# Refining a minibinder against an Odoribacter periplasmic heavy metal sensor

The starting design is a 65-residue, four-helix minibinder that lies across the helices of a periplasmic heavy metal sensor from Odoribacter.

Target sequence: MKKILWTICLLWVAVAAGYAQPGKLSDEKRKEFDAQKVAFFTQELELSPEEAAVFWPLYNEMQKKVREREGAIKQEFHKIRDAEHPKNEDYVTSLNKILDAEQQKCDIKKEYYRKMLDQLPAAKIWKLGDAERKFHRELFDKLRRESMPRK

Starting binder sequence: MTLKERAEKVAKKAYDAELGPIDGEDEALEPMSMESLAILLEAWMGTDIPSEIQAEAMDILDEVN

A model of the two together, with the target as the first chain:
């Protein structure tokens, strides 16, 4: 009961906060997306409340660290793209930085999967990759339907 | 190419990379709003899709603000 009331309050706050910002990506939509993600993964992995309390901090921290490495890779792509006359040394430096960041993403995922497996049933963590793919498919379908033009 | 058209192309690339090519049904994709495209591109950040696609998505998200 308290969980339902908390969820309802968060949804109302998100709606009120977002409706006044025309032309920008709505914070309301971001919060709706975040809530949808939590609900979907929790259900798909069959997480108990106690398991979810362990899972989400680990998963979110892993995703943050992986996204930071993707940002670093983007910066290297831009350095080469924006250079007028990149030299051989510039390509070598950026390629090495990209490859190092790719390795770091793998290391991060390995570390966080190990942390999850230490505290959560392996059978549930086994489903994580498929849950992610299913979530993205359902999100894509939902947002496509909601985005259809109206007369 | 408009920002929305770029976002649509990147979203299709991400979808195909993660879920495989869209069979028949999704080849004629209906348009999505820019807001929905941004949320969708955000969802693909930090996933296993190619970093080139994630970089394009980040650039679009930076332009959307």
């Amino acid at each position: 009961m308290k969980k339902i009331l908390w969820t309802i309050c968060l949804l109302w706050v998100a709606v009120a906060a977002g409706y006044a910002q025309p032309g920008k990506l709505s914070d309301e939509k971001r919060k709706e997306f975040d809530a949808q993600k939590v609900a979907f993964f929790t259900q798909e992995l069959e997480l108990s409340p106690e398991e979810a309390a362990v899972f989400w901090p680990l998963y979110n921290e892993m995703q943050k660290k992986v996204r930071e490495r993707e940002g670093a890779i983007k910066q290297e792509f831009h350095k080469i793209r924006d250079a007028e006359h990149p030299k051989n040394e510039d390509y070598v430096t950026s390629l090495n930085k990209i490859l190092d960041a790719e390795q770091q993403k793998c290391d991060i995922k390995k570390e966080y999967y190990r942390k999850m497996l230490d505290q959560l049933p392996a059978a549930k963590i086994w489903k994580l990759g498929d849950a992610e793919r299913k979530f993205h498919r359902e999100l894509f379908d939902k947002l496509r339907r909601e985005s259809m033009p109206r007369k | 190419m408009t920002l929305k058209e770029r976002a649509e192309k990147v979203a299709k690339k991400a979808y195909d990379a993660e879920l495989g090519p869209i069979d028949g049904e999704d080849e004629a994709l209906e348009p999505m709003s820019m807001e929905s495209l941004a949320i969708l591109l955000e969802a693909w950040m930090g996933t296993d899709i190619p970093s080139e696609i994630q970089a394009e998505a980040m650039d679009i998200l930076d332009e959307v603000n």

On the binder's third helix, Ile39, Leu40 and Ala43 meet a hydrophobic surface formed by the target's Phe33, Leu139, Phe140 and Leu143. The first helix reaches target Arg133, His136 and Arg137. The fourth covers a more polar stretch, where binder Ser51 and Gln54 hydrogen-bond to target Glu70, and binder Asp59 and Asp62 form salt bridges with target Lys74.

All structures and binding effects here are predictions from computer models, not measurements. Each candidate makes replacements in the binder and is compared with the running best, initially the starting design.

## Candidate 1

Think of Leu19 to Ile and Glu35 to Gln as a predicted downgrade to binding. Ile19 keeps its contact with target Arg137 but loses Arg133, perhaps because isoleucine branches closer to the backbone. Gln35 only grazes target Lys29, against which the glutamate packed. Neither replacement is kept.

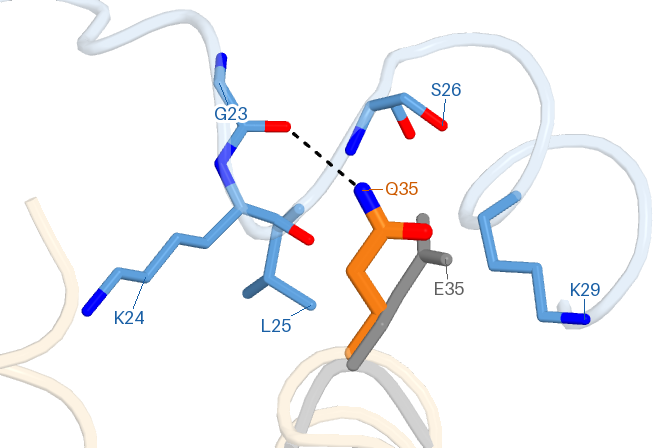
Glu35 to Gln near target Leu25, Ser26 and Lys29, with the old side chain gray, the new one orange and target residues blue. Each close-up shows one of several predicted models, with close polar atoms joined by dashes; some don't hold up in repeat predictions, and the text doesn't count them.

## Candidate 2

After Leu19 to Pro, Asp26 to Pro, Ile39 to Glu and Leu40 to Phe, the modelled interface is far less stable. No reliable pose emerges. Prolines tend to disrupt helices, and Glu39 puts a charge where isoleucine met target Leu25, Phe33 and Leu143. Either could be responsible, and the set is discarded.

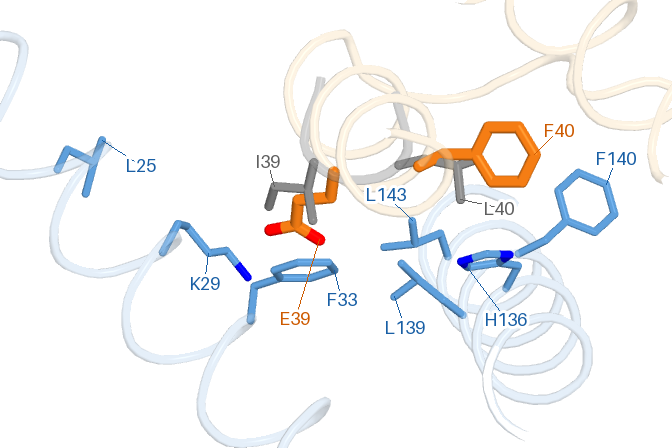
Ile39 to Glu and Leu40 to Phe beside target Phe33, Leu139, Phe140 and Leu143.

## Candidate 3

With Glu35 to Tyr, Ala43 to Leu, Gln54 to Arg and Asp59 to Lys in place, the binder is predicted to fall far short of the running best. Its position becomes uncertain, so explanations rest on the old contacts. Leu43 may crowd target Phe33, while Lys59 would face target Lys74 and Arg81, formerly salt-bridge partners, with a like charge.

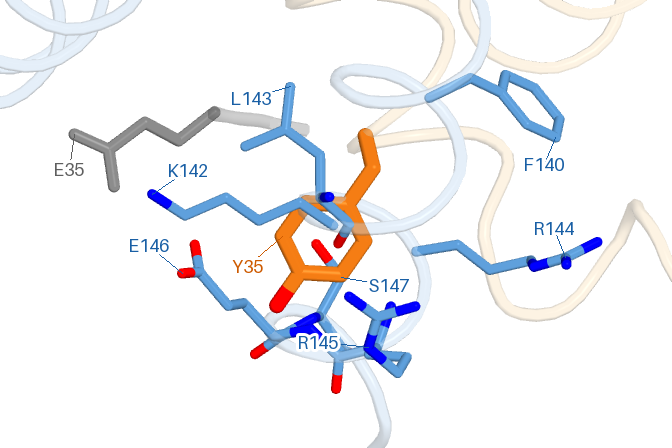
Glu35 to Tyr, with the variant laid onto the earlier design's pose and target Phe140, Leu143 and Arg144 drawn.

## Candidate 4

Provided Met45 to Phe, Asp48 to Ser, Ser51 to Glu and Ile53 to Ala are present, the binder's predicted hold loosens greatly. Again the model cannot settle on a pose. Ser51 hydrogen-bonded to target Glu70, Glu102 and Lys105, and a larger, negative side chain probably fits poorly between those glutamates. Ser48 also cannot reproduce the salt bridge to target Lys109. The starting design stands.

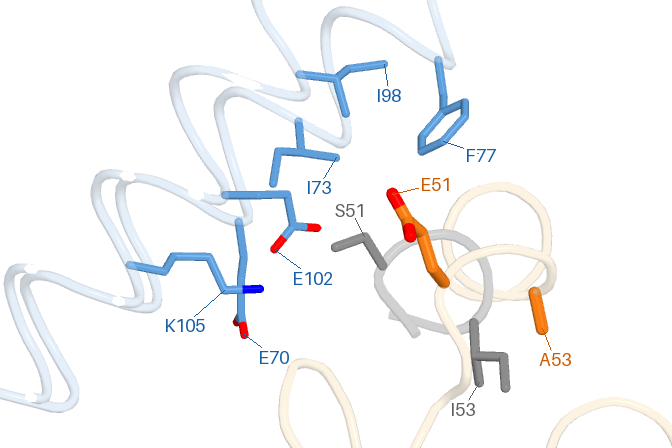
Ser51 to Glu and Ile53 to Ala near target Glu70, Glu102 and Lys105.

## Candidate 5

If Ile39 to Leu, Trp44 to Phe, Thr47 to Ser and Met58 to Gln are engineered in, the target is expected to find the binder a tighter partner. Leu39 still packs against target Leu25 and Phe33, Phe44 against His136, and Gln58 against Lys74, while Ser47 remains peripheral. Elsewhere, binder Leu19 reaches target His136, but the salt bridge to Lys109 disappears. These contacts do not clearly explain the gain. All four replacements enter the running best.

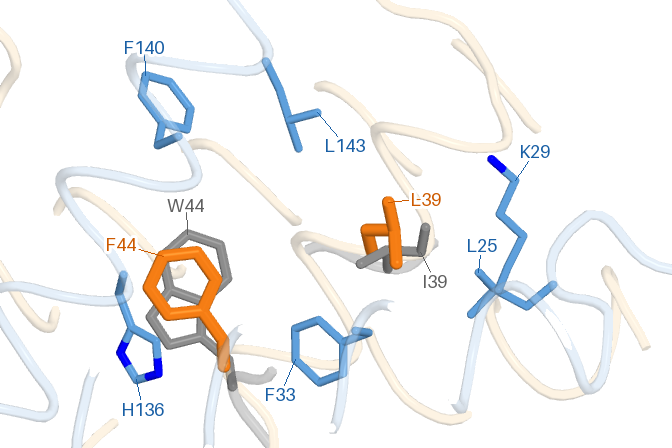
Ile39 to Leu and Trp44 to Phe with target Leu25, Phe33 and His136.

## Candidate 6

Leu29 to Met, Asp48 to Ile, Gln58 to Met and Val64 to Leu amount to a predicted downgrade. Met29 preserves packing on target Phe140, and Met58 regains target Glu70 and Gly71. However, Leu64 slips away from target Gly23 and Lys24, binder Ile22 leaves Phe140, and binder Ser51 loses its hydrogen bond to Glu70. These scattered losses may outweigh the recovered packing, and nothing carries forward.

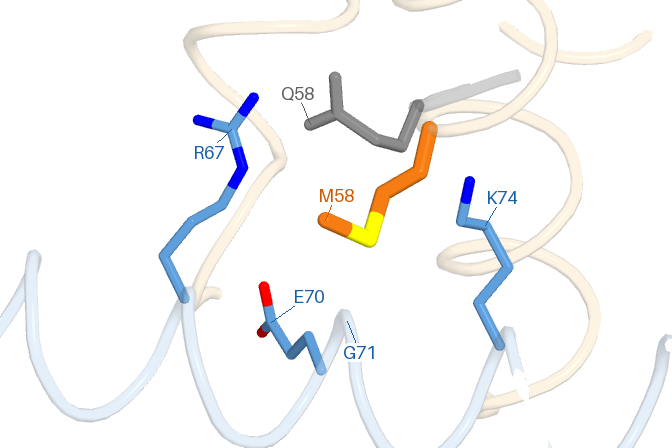
Gln58 to Met beside target Glu70, Gly71 and Lys74.

## Candidate 7

The predicted interface after Ala28 to Phe and Asp48 to Trp is about as stable as before. Both rings find new surface, Phe28 on target Phe140 and Trp48 on target Lys105, Cys106 and Lys109. Meanwhile, binder Leu19 loses target His136 and binder Ala38 loses target Leu25. The added bulk seems to trade some contacts for others, and it is not retained.

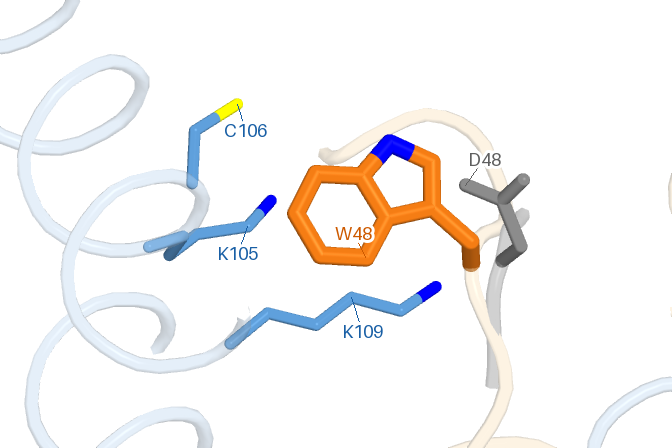
Asp48 to Trp beside target Lys105, Cys106 and Lys109.

## Candidate 8

With Leu39 to Phe, Leu40 to Phe, Glu42 to Arg and Gln54 to Ala, the modelled binder greatly underperforms the running best. Phe39 touches more of the target, but Phe40 keeps only target Phe140, losing Leu139 and Leu143. Arg42 exchanges a salt bridge with target Arg67 for a like charge near Arg30, and Ala54 cannot hydrogen-bond to target Glu70. Both shape and charge plausibly contribute.

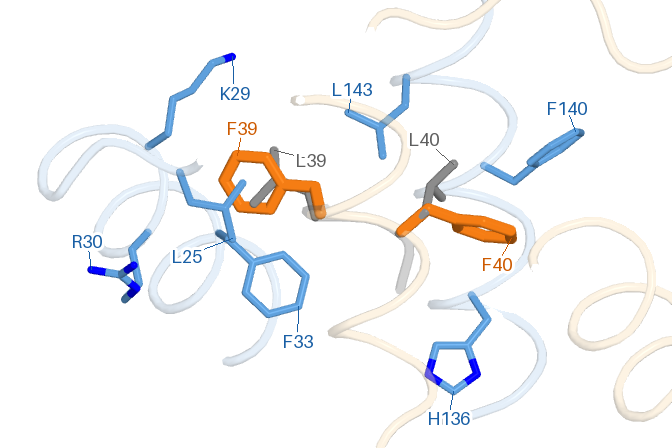
Leu39 to Phe and Leu40 to Phe among target Leu25, Phe33, Phe140 and Leu143.

## Candidate 9

Given Met45 to Phe, Gln58 to His and Val64 to Ile, the binder's hold is expected to loosen sharply. Phe45 and His58 keep their predecessors' target partners, Arg67 and Lys74, while Ile64 only brushes target Lys24. Binder Ala38 and Ala43 lose their packing on target Leu25 and Phe33, suggesting that the third helix sits differently. The contacts leave the size of the drop unexplained, and the candidate is set aside.

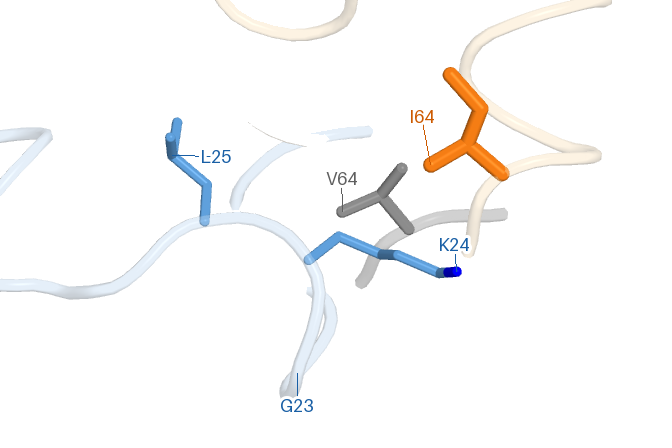
Val64 to Ile near target Gly23, Lys24 and Leu25.

## Candidate 10

If Leu39 to Phe, Glu42 to Ile, Ser51 to Ala and Glu52 to Ala are introduced, the target is predicted to find a much looser partner. No dependable pose results. Ala51 lacks the hydroxyl that bonded to target Glu70, Glu102 and Lys105, and Phe39 may crowd target Phe33. The four effects cannot be separated, and the running best stays.

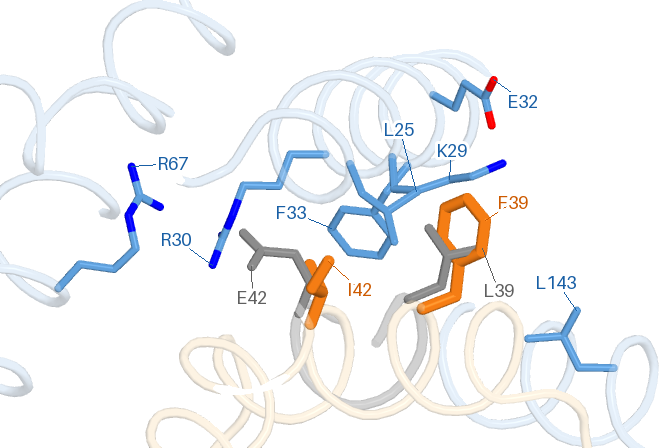
Leu39 to Phe and Glu42 to Ile near target Leu25, Arg30, Phe33 and Arg67.

## Candidate 11

Think of Leu40 to Arg and Ala55 to His as a large predicted downgrade. The model fails to place this binder reliably. Arg40 would bring a charge among target Leu139, Phe140 and Leu143, and His55 would need more room than alanine beside target Lys74 and Phe77. Both are dropped.

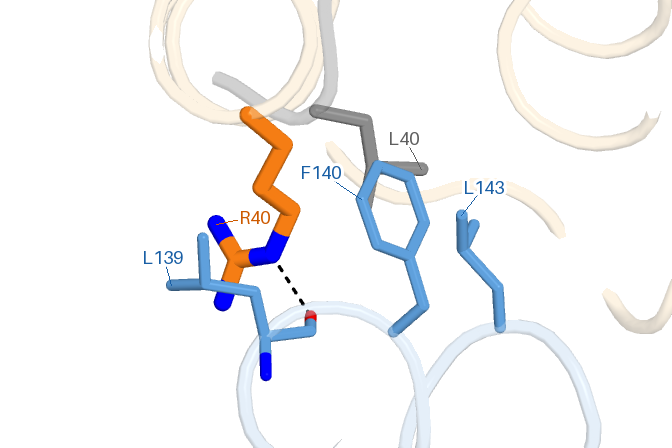
Leu40 to Arg with target Leu139, Phe140 and Leu143.

## Candidate 12

After Leu19 to Ala, Leu40 to Tyr, Gly46 to Leu and Asn65 to Ser, the computed interface is much less stable. Ala19 loses contact with the target. Tyr40, like phenylalanine earlier, keeps target Phe140 but loses Leu139 and Leu143, suggesting that a flat ring fits this patch poorly. Leu46 gains target Lys37 and Phe135, and Ser65 makes a backbone hydrogen bond with target Lys24, apparently without compensating. The running best is unchanged.

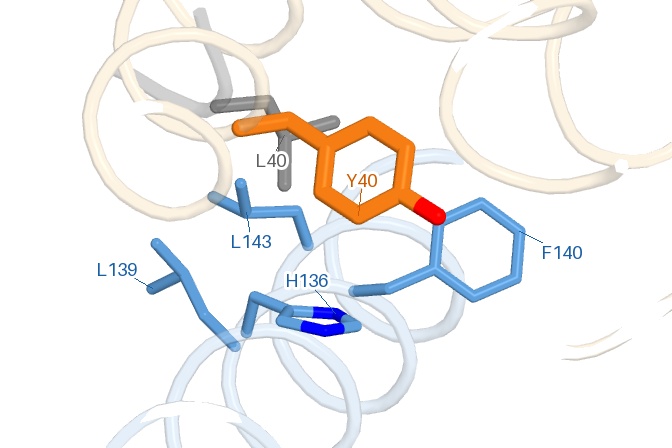
Leu40 to Tyr beside target His136, Leu139, Phe140 and Leu143.

## Candidate 13

With Glu18 to Asp, Glu25 to Leu and Met45 to Glu in place, the binder is predicted to outbind the running best by a wide margin. Binder Leu25 packs on target Phe140, where glutamate made no steady contact, and binder Ala28 joins it. The shorter Asp18 retains the hydrogen bond to target His136, which binder Tyr15 now also engages. Glu45 stays against target Arg67 and adds a backbone hydrogen bond with Gln63.

Fuller burial of target Phe140 is a plausible cause, although no replacement is tested alone. All three carry forward.

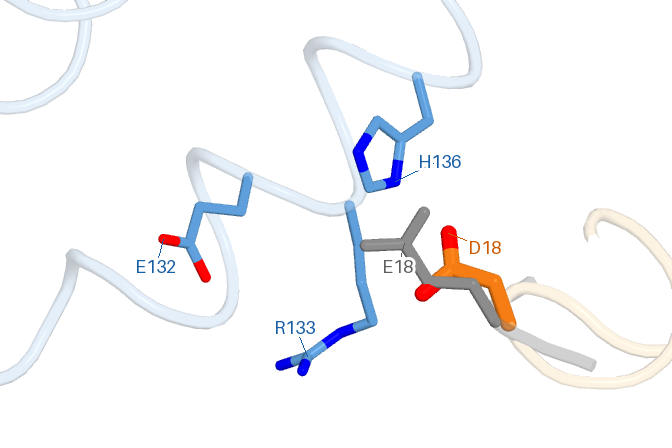
Glu18 to Asp near target Glu132, Arg133 and His136.

## Candidate 14

Provided Phe44 to Leu, Gln54 to Glu and Glu63 to Lys are present, the predicted hold loosens. Leu44 still packs on target His136, and Lys63 makes no lasting contact. Glu54, however, replaces a hydrogen bond to target Glu70 with a like charge, a likely source of repulsion. Binder Asp59 also loses its salt bridge to target Lys74. The set is not adopted.

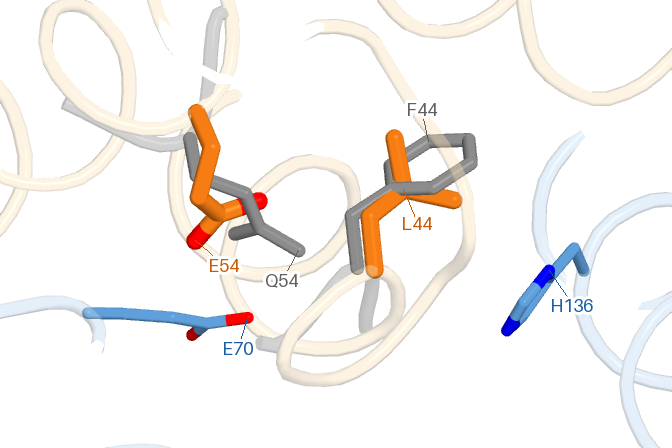
Gln54 to Glu and Phe44 to Leu with target Glu70 and His136.

## Candidate 15

If Pro31 to Asn and Glu42 to Ile are built in, the target is expected to find a tighter partner. Position 31 only skims target Ser147 with either residue. Ile42 gives up a salt bridge with target Arg30 and packs against Arg30 and Phe33, plausibly extending the hydrophobic interface. Its presence in Candidate 10 shows how companions or background can obscure a replacement's effect. This pair joins the running best.

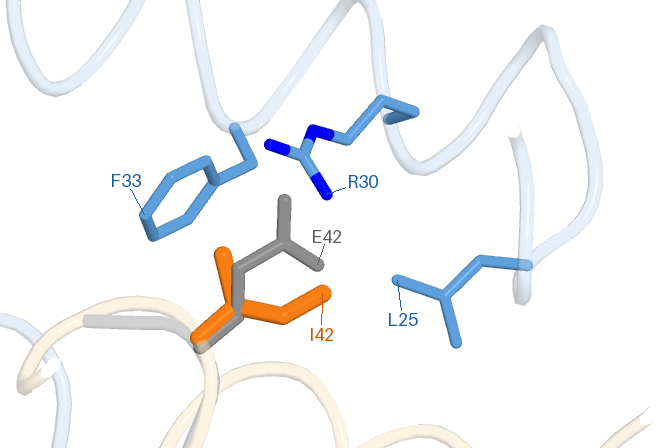
Glu42 to Ile beside target Leu25, Arg30 and Phe33.

## Candidate 16

Think of Glu45 to Arg and Gln54 to Leu as roughly neutral for predicted binding. Arg45 approaches the like charges of target Arg30 and Arg67 but preserves the backbone hydrogen bond with Gln63. Leu54 packs on target Glu70 without hydrogen-bonding. Unless the effects cancel, neither the charge at 45 nor the hydrogen bond at 54 is essential. Neither replacement is kept.

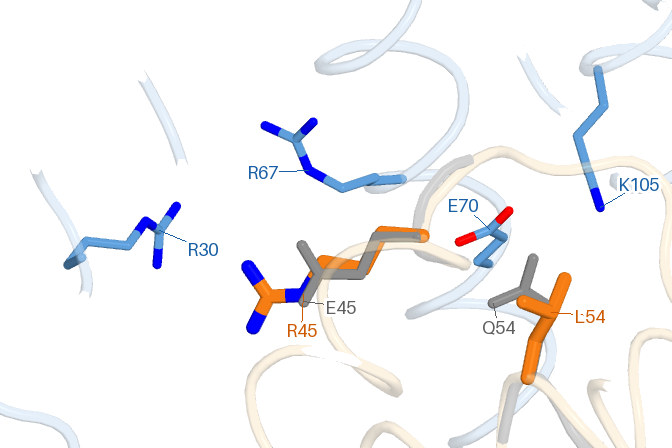
Glu45 to Arg and Gln54 to Leu near target Arg30, Arg67 and Glu70.

## Candidate 17

After Glu35 to Gln and Glu52 to Tyr, the modelled interface is about as stable as before. Gln35 draws back from target Leu25 and Lys29, while Tyr52 packs on target Phe77 as glutamate did. The running best stays, but this tolerance of Gln35 hints that Ile19 was the costlier replacement in Candidate 1.

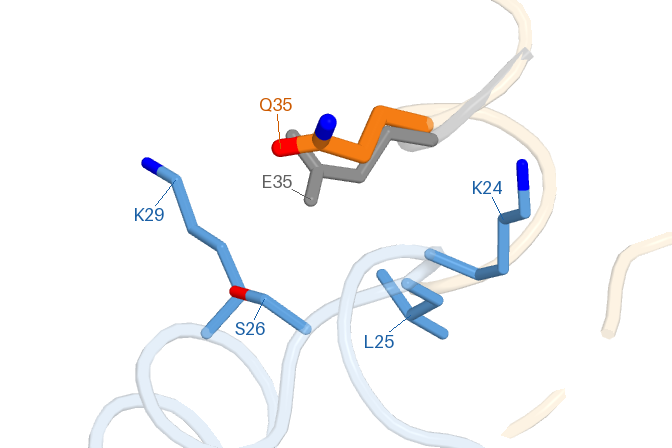
Glu35 to Gln near target Lys24, Leu25 and Lys29.

## Candidate 18

With Glu52 to Ala and Gln58 to Tyr, the binder is predicted to roughly match the running best. Even alanine at position 52 reaches target Phe77. Tyr58 keeps target Lys74 and adds packing and a hydrogen bond with Glu70, yet the pair brings no clear gain and is left out.

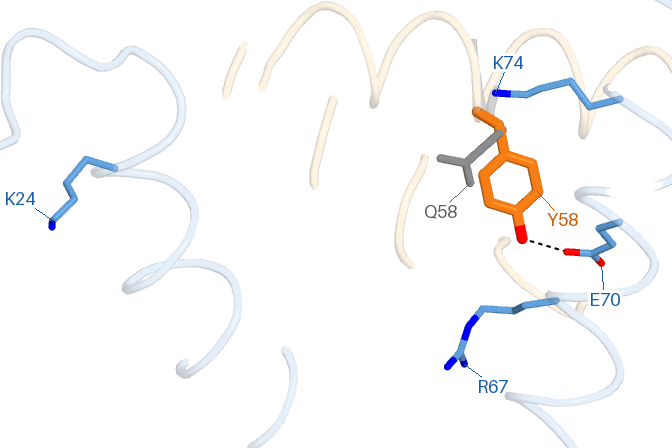
Gln58 to Tyr beside target Arg67, Glu70 and Lys74.

## What the target wants from a binder

The best design is Candidate 15, which accumulates the replacements of Candidates 5, 13 and 15. Its modelled interface is confident, and its predicted binding is far better than that of the starting design.

Final binder sequence: MTLKERAEKVAKKAYDADLGPIDGLDEALENMSMESLALLLIAFEGSDIPSEIQAEAQDILDEVN

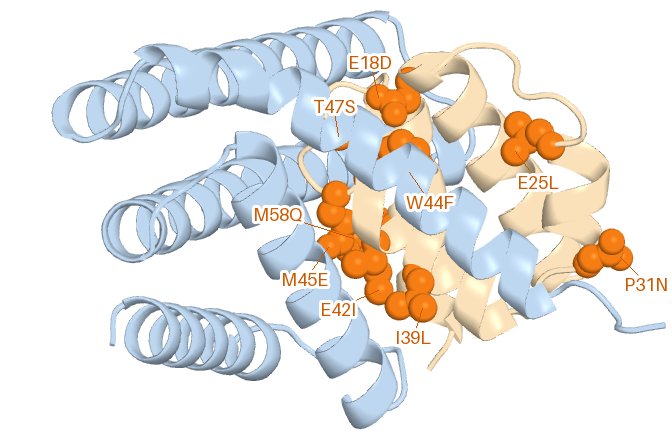
The whole final complex, with the target pale blue, the binder pale orange and side chains that differ from the start as orange spheres.

The predictions favor aliphatic side chains over the target's hydrophobic surface: binder Leu40 against Leu139, Phe140 and Leu143, binder Leu39 and Ile42 against Phe33, and binder Leu25 against Phe140. The best design also keeps small alanines at 43 and 55, and places Tyr15, Asp18 and Phe44 around target His136, with binder Leu19 against target Arg133 and Arg137.

Along the fourth helix, they favor a small hydrogen-bonding Ser51 near target Glu102, an uncharged residue at 54 beside target Glu70, and aspartates at 59 and 62 facing target Lys74. Binder positions 35, 52 and 58 appear more permissive.

The replacements to avoid, judging from combined changes, are rings or charges at 39 and 40, phenylalanine at 45, helix-breaking prolines, and like charges at 42, 51, 54 and 59. Extra contacts alone do not reliably improve predicted binding, so the safer course is to extend the packing around target Phe33 and Phe140 while preserving the fit already there.